Mutational analysis of a nanobody designed against an ABM domain-containing protein

The target is an ABM domain-containing protein from the Parcubacteria group.

Target sequence: MIHKLAQFTVREGKLDSAESAIRAFVSAVKASEPDTVIYAAFKKPDGYSFVHIMSFRDEEAERRHRLSEHAKLFTSALYPLCVEPPSFVDLALIGSNTDSIV

Starting nanobody, numbered sequentially rather than by an antibody scheme: QVQLQESGGGLVQAGGSLRLSCAASGSIDDGFVWTWYRQAPGKQREWVATMNALGKPTYASSVEGRFTLSRDNAKNTVYLQMNSLKPEDTAVYYCNLADYSDQYWGQGTQVTVSS

Predicted structure:
């Protein structure tokens, strides 16, 4: 199981376009990626900063996710709207109240 | 690993032109997005233009109609043609190459537009 966190901040005046791109991307992940166990997109209280949390069954699931057509569309739509490109970090699971990400 | 090299910056008079280049060395997977940013002294970094994975350019409103992106896939290089330059275009210009989770930055090239 591979766990990642993405963070980014959207430029002023670009929130509607960014949130539209995020919603479309999450829908595509839900429809097309059975081996992406978690993809959750959150907005922070400042209204401009976002956190995406994701869990992939294995390395091949992660590779299919990042190389997918819908990921290319999302990167192309979102990244110009950000102050700088999103940052990604790997996470190690310490514990979970659900078995789905173990 | 990918390394980016910007070139083409310099000093130019207002109304003049420059062409910036960003060449990538190493292997580039399908789906990379090429972006130019710029940063003037004391200001936040500003998005300038993006070439998406399908080769379609988009531009910030401040440069649209004056700047043109193009790509040479054989050389793994993008170009930013900057025409009708203004003093407010003075900045360090940075090339960024990103896919979903990986990104690479150039060291920047200085563009100075004098009145």
């Amino acid at each position: 199981m591979i766990h990642k966190l993405a963070q980014f901040t959207v430029r002023e005046g670009k929130l509607d376009s960014a949130e539209s791109a995020i919603r479309a991307f999450v829908s595509a992940v839900k429809a097309s990626e059975p081996d992406t166990v978690i993809y959750a997109a959150f907005k922070k209280p400042d209204g401009y900063s976002f956190v995406h949390i994701m869990s992939f069954r294995d390395e091949e699931a992660e590779r299919r996710h990042r190389l997918s057509e819908h990921a290319k569309l999302f990167t192309s739509a979102l990244y110009p709207l950000c102050v700088e490109p999103p940052s990604f970090v790997d996470l190690a699971l310490i514990g979970s109240n659900t078995d789905s990400i173990v | 690993q990918v390394q980016l090299q910007e070139s083409g910056g310099g000093l130019v008079q207002a109304g003049g032109s420059l062409r910036l280049s960003c060449a990538a060395s190493g292997s580039i997977d399908d789906g990379f997005v090429w972006t130019w940013y710029r940063q003037a002294p004391g200001k936040q970094r500003e998005w300038v233009a993006t070439m998406n994975a399908l080769g379609k350019p988009t531009y910030a409103s401040s440069v649209e109609g004056r700047f043109t992106l193009s790509r040479d896939n054989a050389k793994n290089t993008v170009y930013l043609q900057m025409n009708s330059l203004k003093p407010e275009d003075t900045a360090v210009y940075y090339c960024n190459l990103a896919d979903y989770s990986d990104q690479y930055w150039g060291q920047g090239t200085q563009v100075t537009v004098s009145s």

Every structure and binding outcome described here comes from computation rather than experiment.

1. The first design makes p.Tyr100Phe in CDR3 of the starting nanobody. Tyr100 lies against target Phe25, Met54, His65, Arg66, Phe74 and Phe88, with hydrogen bonds from its side chain to Tyr39 and His65 and from its backbone to Tyr79. In summary, the mutation is a predicted setback. The variant cannot be placed reliably on the target. Since phenylalanine lacks only the hydroxyl, that group probably helps fix the ring in this largely aromatic pocket.

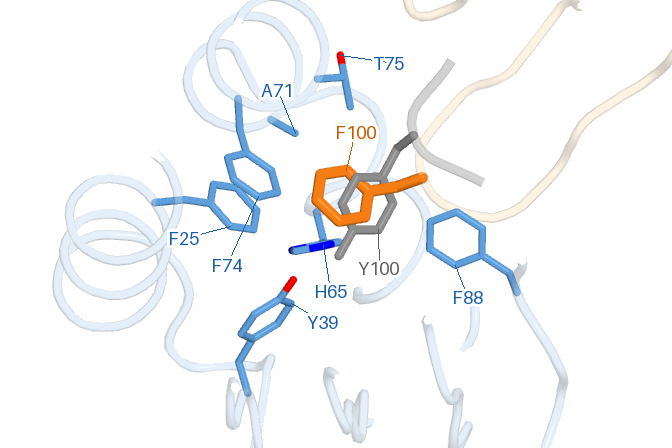
The p.Tyr100Phe site, with the old side chain in gray, the new one in orange, and target residues including Phe25, Tyr39, His65 and Phe74 in blue. Throughout, dashed lines are the polar contacts of just the one model drawn; the description keeps to bonds found in a majority of the models.

2. In CDR1, p.Val33Tyr replaces a valine that rests on target Thr75. Its predicted effect is to weaken binding, so the starting nanobody remains the running best. No dependable binding geometry emerges, perhaps because a large ring does not fit where valine meets the target helix.

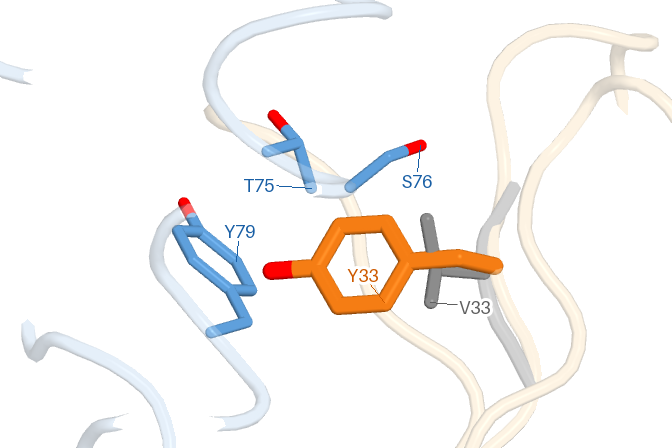
The p.Val33Tyr variant laid onto the earlier design's pose, beside target Thr75, Ser76 and Tyr79.

3. The mutation p.Leu54Tyr alters a CDR2 leucine that has no persistent contact with the target. Taken on its own, it appears to favor predicted binding greatly, and this design becomes the running best. Tyr54 hydrogen-bonds to target Glu69 and lies along Lys72, Leu73 and Ser76, while binder Ala53 gains contact with Lys72. The likely advantage is a broad ring that covers the helix face while its hydroxyl reaches the carboxylate.

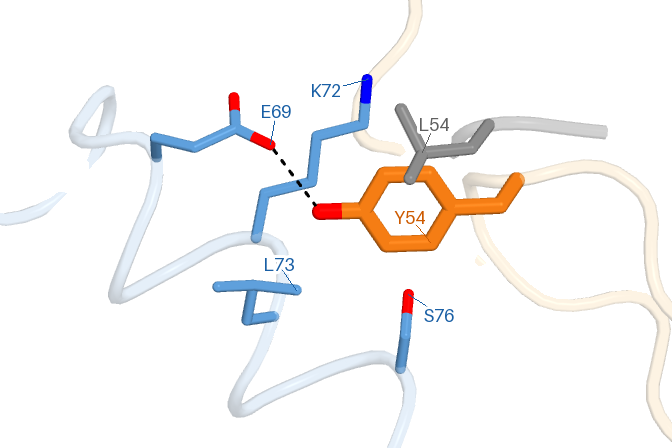
The p.Leu54Tyr site with target Glu69, Lys72, Leu73 and Ser76.

4. Also in CDR2, p.Asn52Tyr replaces an asparagine that sits against target Ser76. The variant is predicted to bind the target far less strongly than the running best. It yields no trustworthy complex from which to read contacts. A plausible inference is that the loop runs too close to the helix here to admit an aromatic ring.

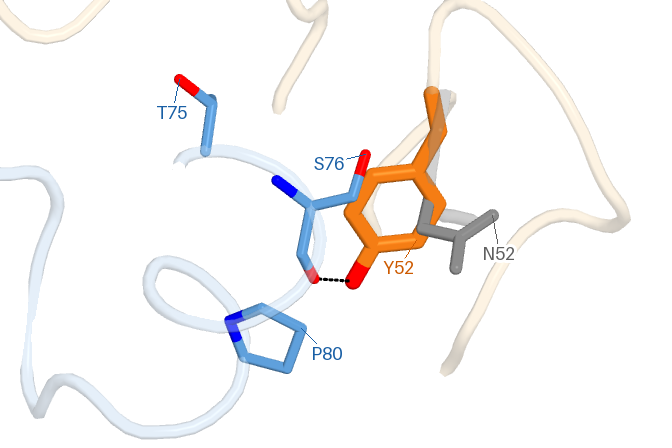
The p.Asn52Tyr site with target Thr75, Ser76 and Pro80.

5. The next design carries p.Gly31Pro, at a CDR1 glycine that only grazes target Thr75. The prediction amounts to an improvement, and the mutation is kept. Pro31 rests on target Lys72, and binder Asp30 moves its salt bridge from Lys72 to Arg66 while meeting Leu67. Elsewhere, binder Gln103 gains a hydrogen bond to the backbone of target Pro85, whereas binder Tyr100 and Trp105 lose contact with target Thr75 and Pro85, respectively. Proline may help by adding nonpolar surface and stiffening the loop, although these simultaneous shifts obscure the cause.

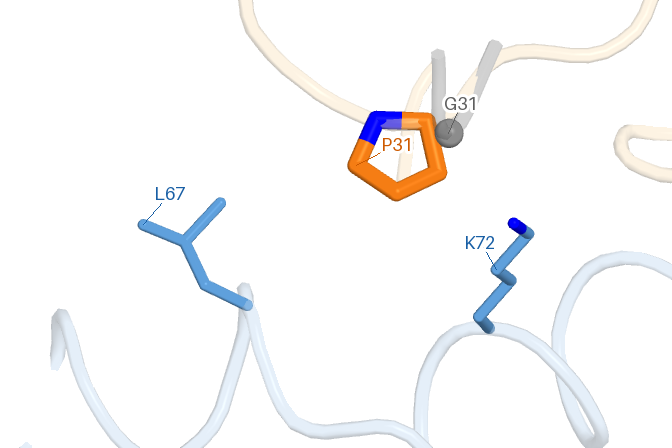
The p.Gly31Pro site with target Leu67 and Lys72.

6. With p.Tyr54Asp, aspartate replaces the CDR2 tyrosine that bonds to target Glu69 and covers Lys72, Leu73 and Ser76. What this does to modelled binding is weaken it sharply. The variant has no well-defined position on the target. Aspartate is probably too short to cover the helix, and its negative charge may be repelled by Glu69.

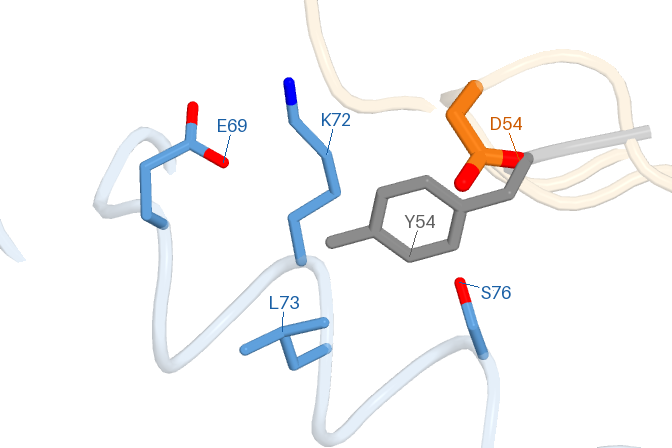
The p.Tyr54Asp site with target Glu69, Lys72, Leu73 and Ser76.

7. In CDR3, p.Asp99Thr changes an aspartate in only marginal contact with target Thr75 and Tyr79. Considered alone, the mutation is predicted to favor binding, and it joins the running best. Thr99 merely brushes Tyr79, so the contacts do not explain the gain. Removing a charge beside binder Tyr100 might lower the cost of shedding water, or threonine might better suit the loop's shape.

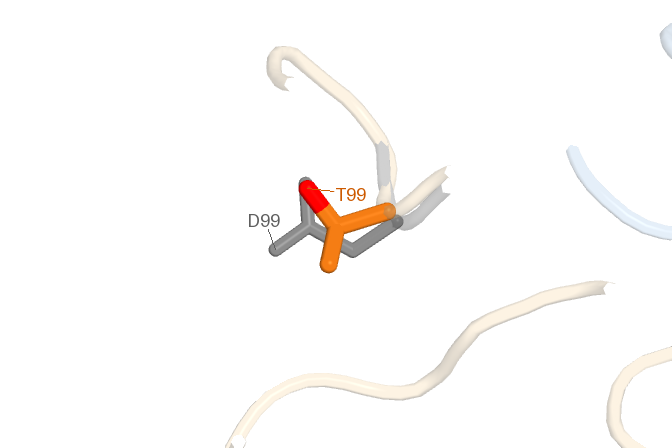
The p.Asp99Thr site, with no target residue near enough to be drawn.

8. The mutation p.Ala53Tyr enlarges a CDR2 alanine that touches target Lys72 and hydrogen-bonds through its backbone to Ser76. This variant is expected to bind less strongly than the running best. Tyr53 still meets Lys72, but the backbone bond is gone, and binder Val33 and Trp105 lose their respective contacts with target Tyr79 and Glu84. The added bulk seems to shift how the nanobody sits.

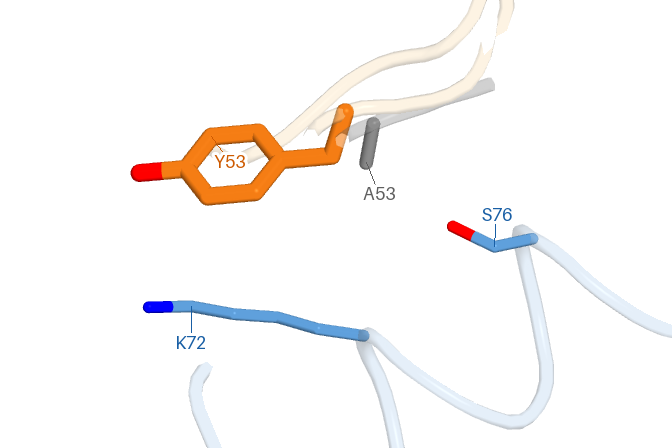
The p.Ala53Tyr site with target Lys72 and Ser76.

9. Returning to CDR1, p.Val33Trp replaces a valine that, in the running best, lies against target Tyr79. The computed result, in short, is a large setback. No reliable arrangement of the two proteins is found. As with tyrosine at this position, the ring system probably needs more room than the helix leaves.

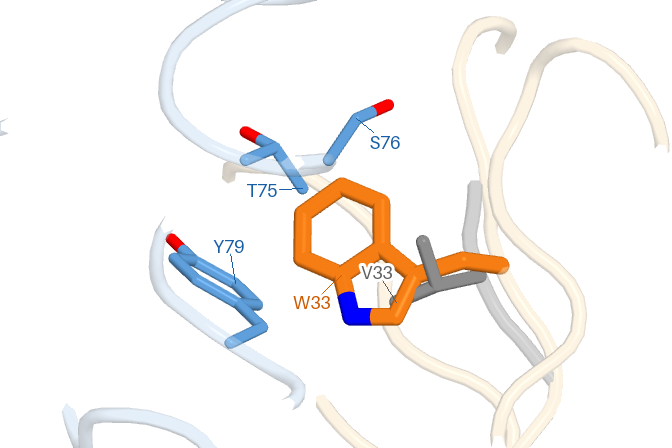
The p.Val33Trp variant laid onto the earlier design's pose, beside target Thr75, Ser76 and Tyr79.

10. The mutation p.Val33Ile adds a single carbon to the same valine, next to target Tyr79. Its effect is to leave predicted binding about as it is, and valine is retained. Ile33 keeps the contact with Tyr79, while binder Ala98 loses its own. Another branched aliphatic residue apparently fits, without its extra size bringing a net benefit.

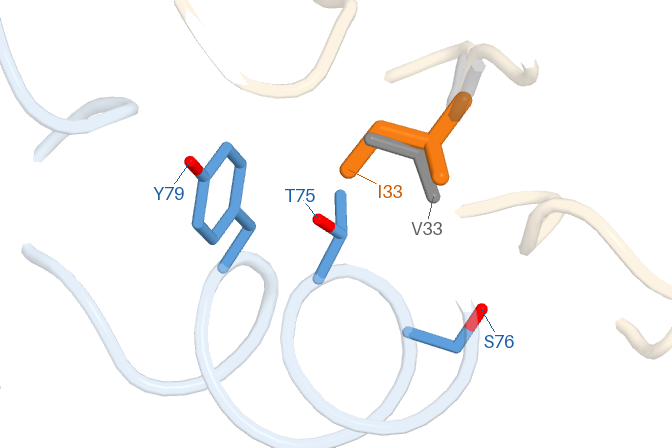
The p.Val33Ile site with target Thr75, Ser76 and Tyr79.

11. In p.Tyr54Thr, threonine takes the place of the CDR2 tyrosine that spans target Glu69, Lys72, Leu73 and Ser76. By itself, the mutation appears to disfavor modelled binding heavily. Thr54 makes only glancing contact with Lys72. A hydroxyl alone seems insufficient, presumably because so short a side chain neither reaches Glu69 nor covers the helix.

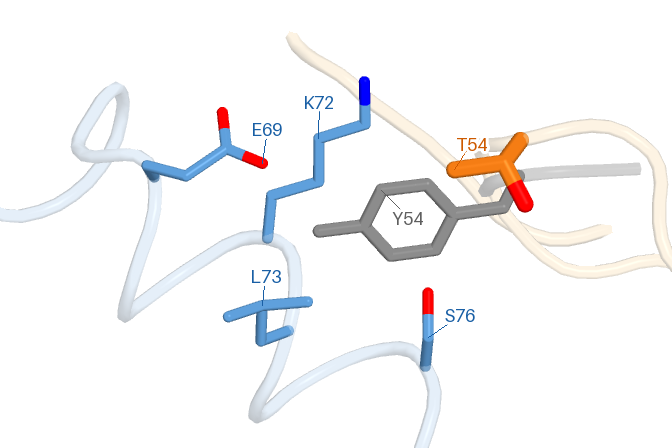
The p.Tyr54Thr site with target Glu69, Lys72, Leu73 and Ser76.

12. The reversion p.Tyr54Leu restores the starting residue where tyrosine bonds to target Glu69 and rests on Lys72, Leu73 and Ser76. Binding to the target is computed to be much weaker than for the running best. Leu54 reaches Lys72 and Ser76 but engages neither Glu69 nor Leu73. Hydrophobic bulk therefore seems to supply only part of what tyrosine offers.

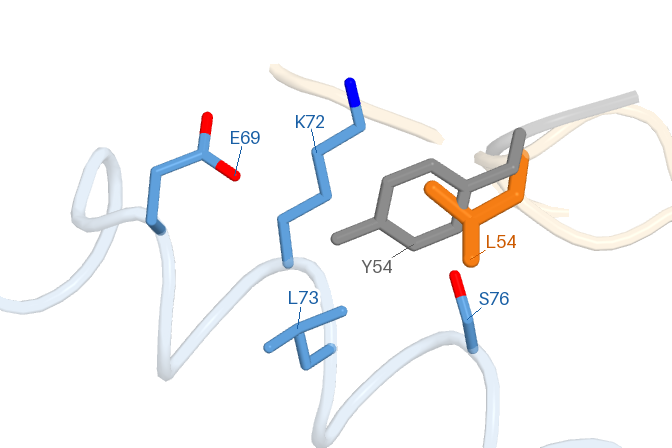
The p.Tyr54Leu site with target Glu69, Lys72, Leu73 and Ser76.

13. In CDR3, p.Ser101Thr adds a methyl group to a serine that adjoins target Phe88. Overall, this is predicted to be a neutral change, and serine stays. Thr101 meets the same phenylalanine and finds no new partner, which suggests that the methyl is accommodated but contributes little.

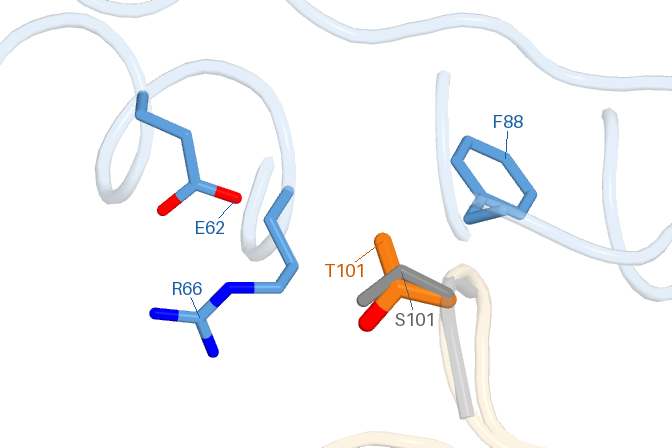
The p.Ser101Thr site with target Glu62, Arg66 and Phe88.

14. The mutation p.Asp30Phe replaces the CDR1 aspartate that forms a salt bridge with target Arg66 and touches Leu67. Its expected effect is to weaken binding. Phe30 only skims those residues. The charge pair is lost, and the rigid ring apparently cannot settle closely enough against Leu67 to compensate.

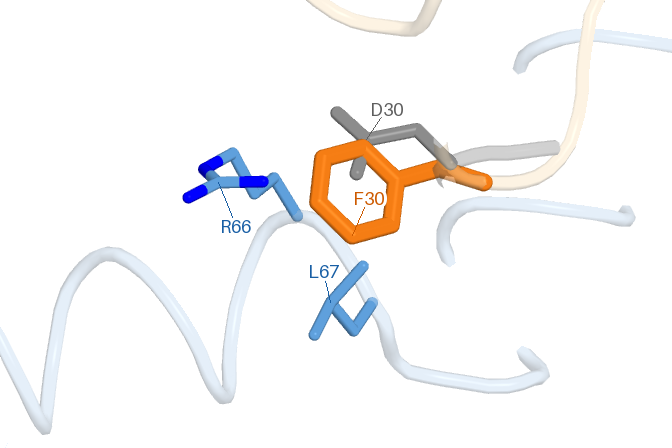
The p.Asp30Phe site with target Arg66 and Leu67.

15. With p.Val33Glu, an acidic residue replaces the CDR1 valine that contacts target Tyr79. In isolation, this appears to be strongly unfavorable to predicted binding. The variant adopts no convincing position on the target. A likely reason is the cost of burying a longer, charged side chain in a tight space suited to nonpolar contact.

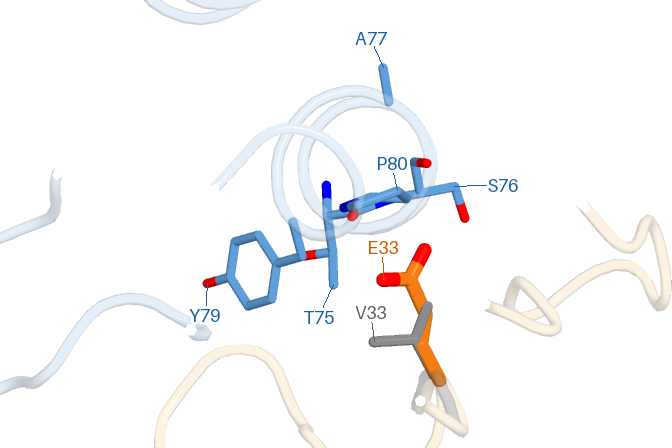
The p.Val33Glu variant laid onto the earlier design's pose, near target Thr75, Ser76, Tyr79 and Pro80.

16. The mutation p.Asp30Leu puts an aliphatic side chain where the CDR1 aspartate pairs with target Arg66 and meets Leu67. The variant is predicted to bind about as strongly as the running best, which keeps its aspartate. Leu30 has no salt bridge but, unlike phenylalanine, stays against Leu67. The charge pair thus seems dispensable when nonpolar contact can stand in for it.

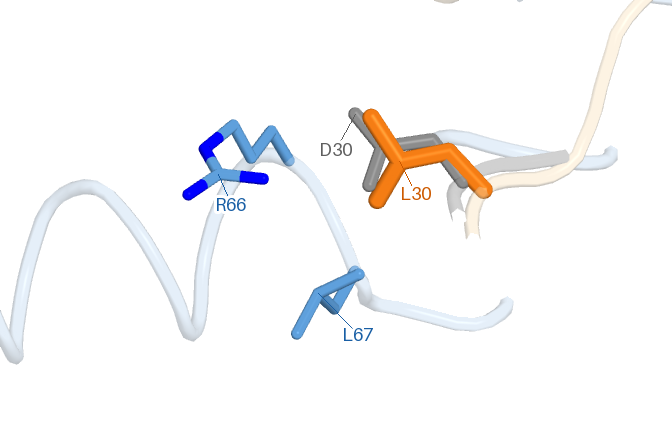
The p.Asp30Leu site with target Arg66 and Leu67.

17. In p.Pro31Ser, serine replaces the CDR1 proline that leans on target Lys72. In summary, the prediction is a setback, and proline is retained. Ser31 scarcely reaches Lys72. Binder Asp30 leaves target Arg66 and Leu67 for a salt bridge and a backbone hydrogen bond with Lys72, and binder Val33 parts from target Tyr79. This resembles the arrangement with glycine, supporting the inference that proline holds the loop in a more favorable shape.

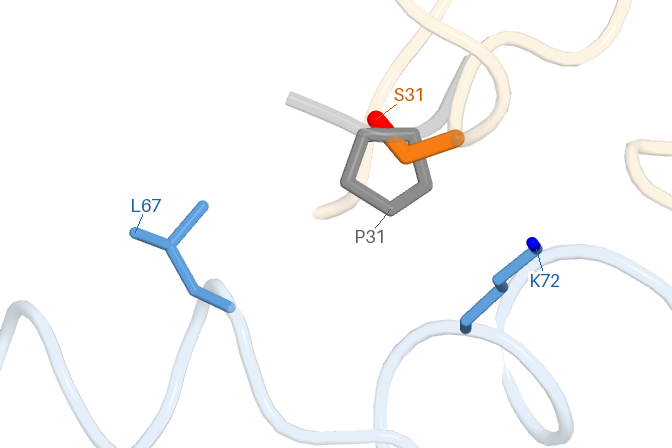
The p.Pro31Ser site with target Leu67 and Lys72.

The best design overall is p.Gly31Pro/p.Leu54Tyr/p.Asp99Thr. It is predicted to bind far better than the starting nanobody, and its interface is modelled with confidence.

Final sequence: QVQLQESGGGLVQAGGSLRLSCAASGSIDDPFVWTWYRQAPGKQREWVATMNAYGKPTYASSVEGRFTLSRDNAKNTVYLQMNSLKPEDTAVYYCNLATYSDQYWGQGTQVTVSS

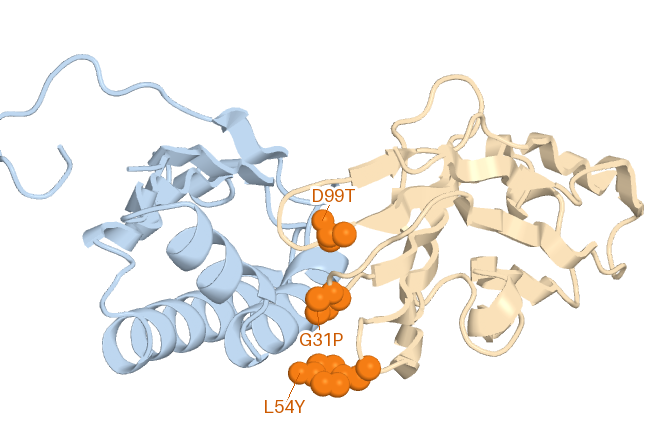
The whole final complex, with the target in pale blue, the binder in pale orange, and the side chains that differ from the start as orange spheres.

Against this target, the predictions favor a binder anchored by tyrosines at positions 54 and 100. Binder Tyr100 sits among target Phe25, His65, Arg66, Phe74 and Phe88 and appears to need its hydroxyl, which bonds to His65 in the final model. Binder Tyr54 covers the target helix at Lys72, Leu73 and Ser76 while bonding to Glu69, a combination that leucine, threonine and aspartate do not reproduce. Binder Tyr37, Asn96, Ala98, Gln103 and Trp105 together engage the target loop at Glu84 and Pro85, and binder Trp47 and Thr50 meet target Arg11 and Pro80, but the preferences of these positions are untested.

Around the anchors, the predictions favor proline at binder position 31, valine or isoleucine at 33, and threonine over aspartate at 99. Position 30 accepts aspartate or leucine, and position 101 serine or threonine. They argue against an acidic residue at 33 or 54, and against the aromatic residues tried at 30, 33, 52 and 53. An added ring is predicted to help at position 54, where the original side chain left nearby target surface unused, whereas positions already close to the helix appear to prefer compact side chains.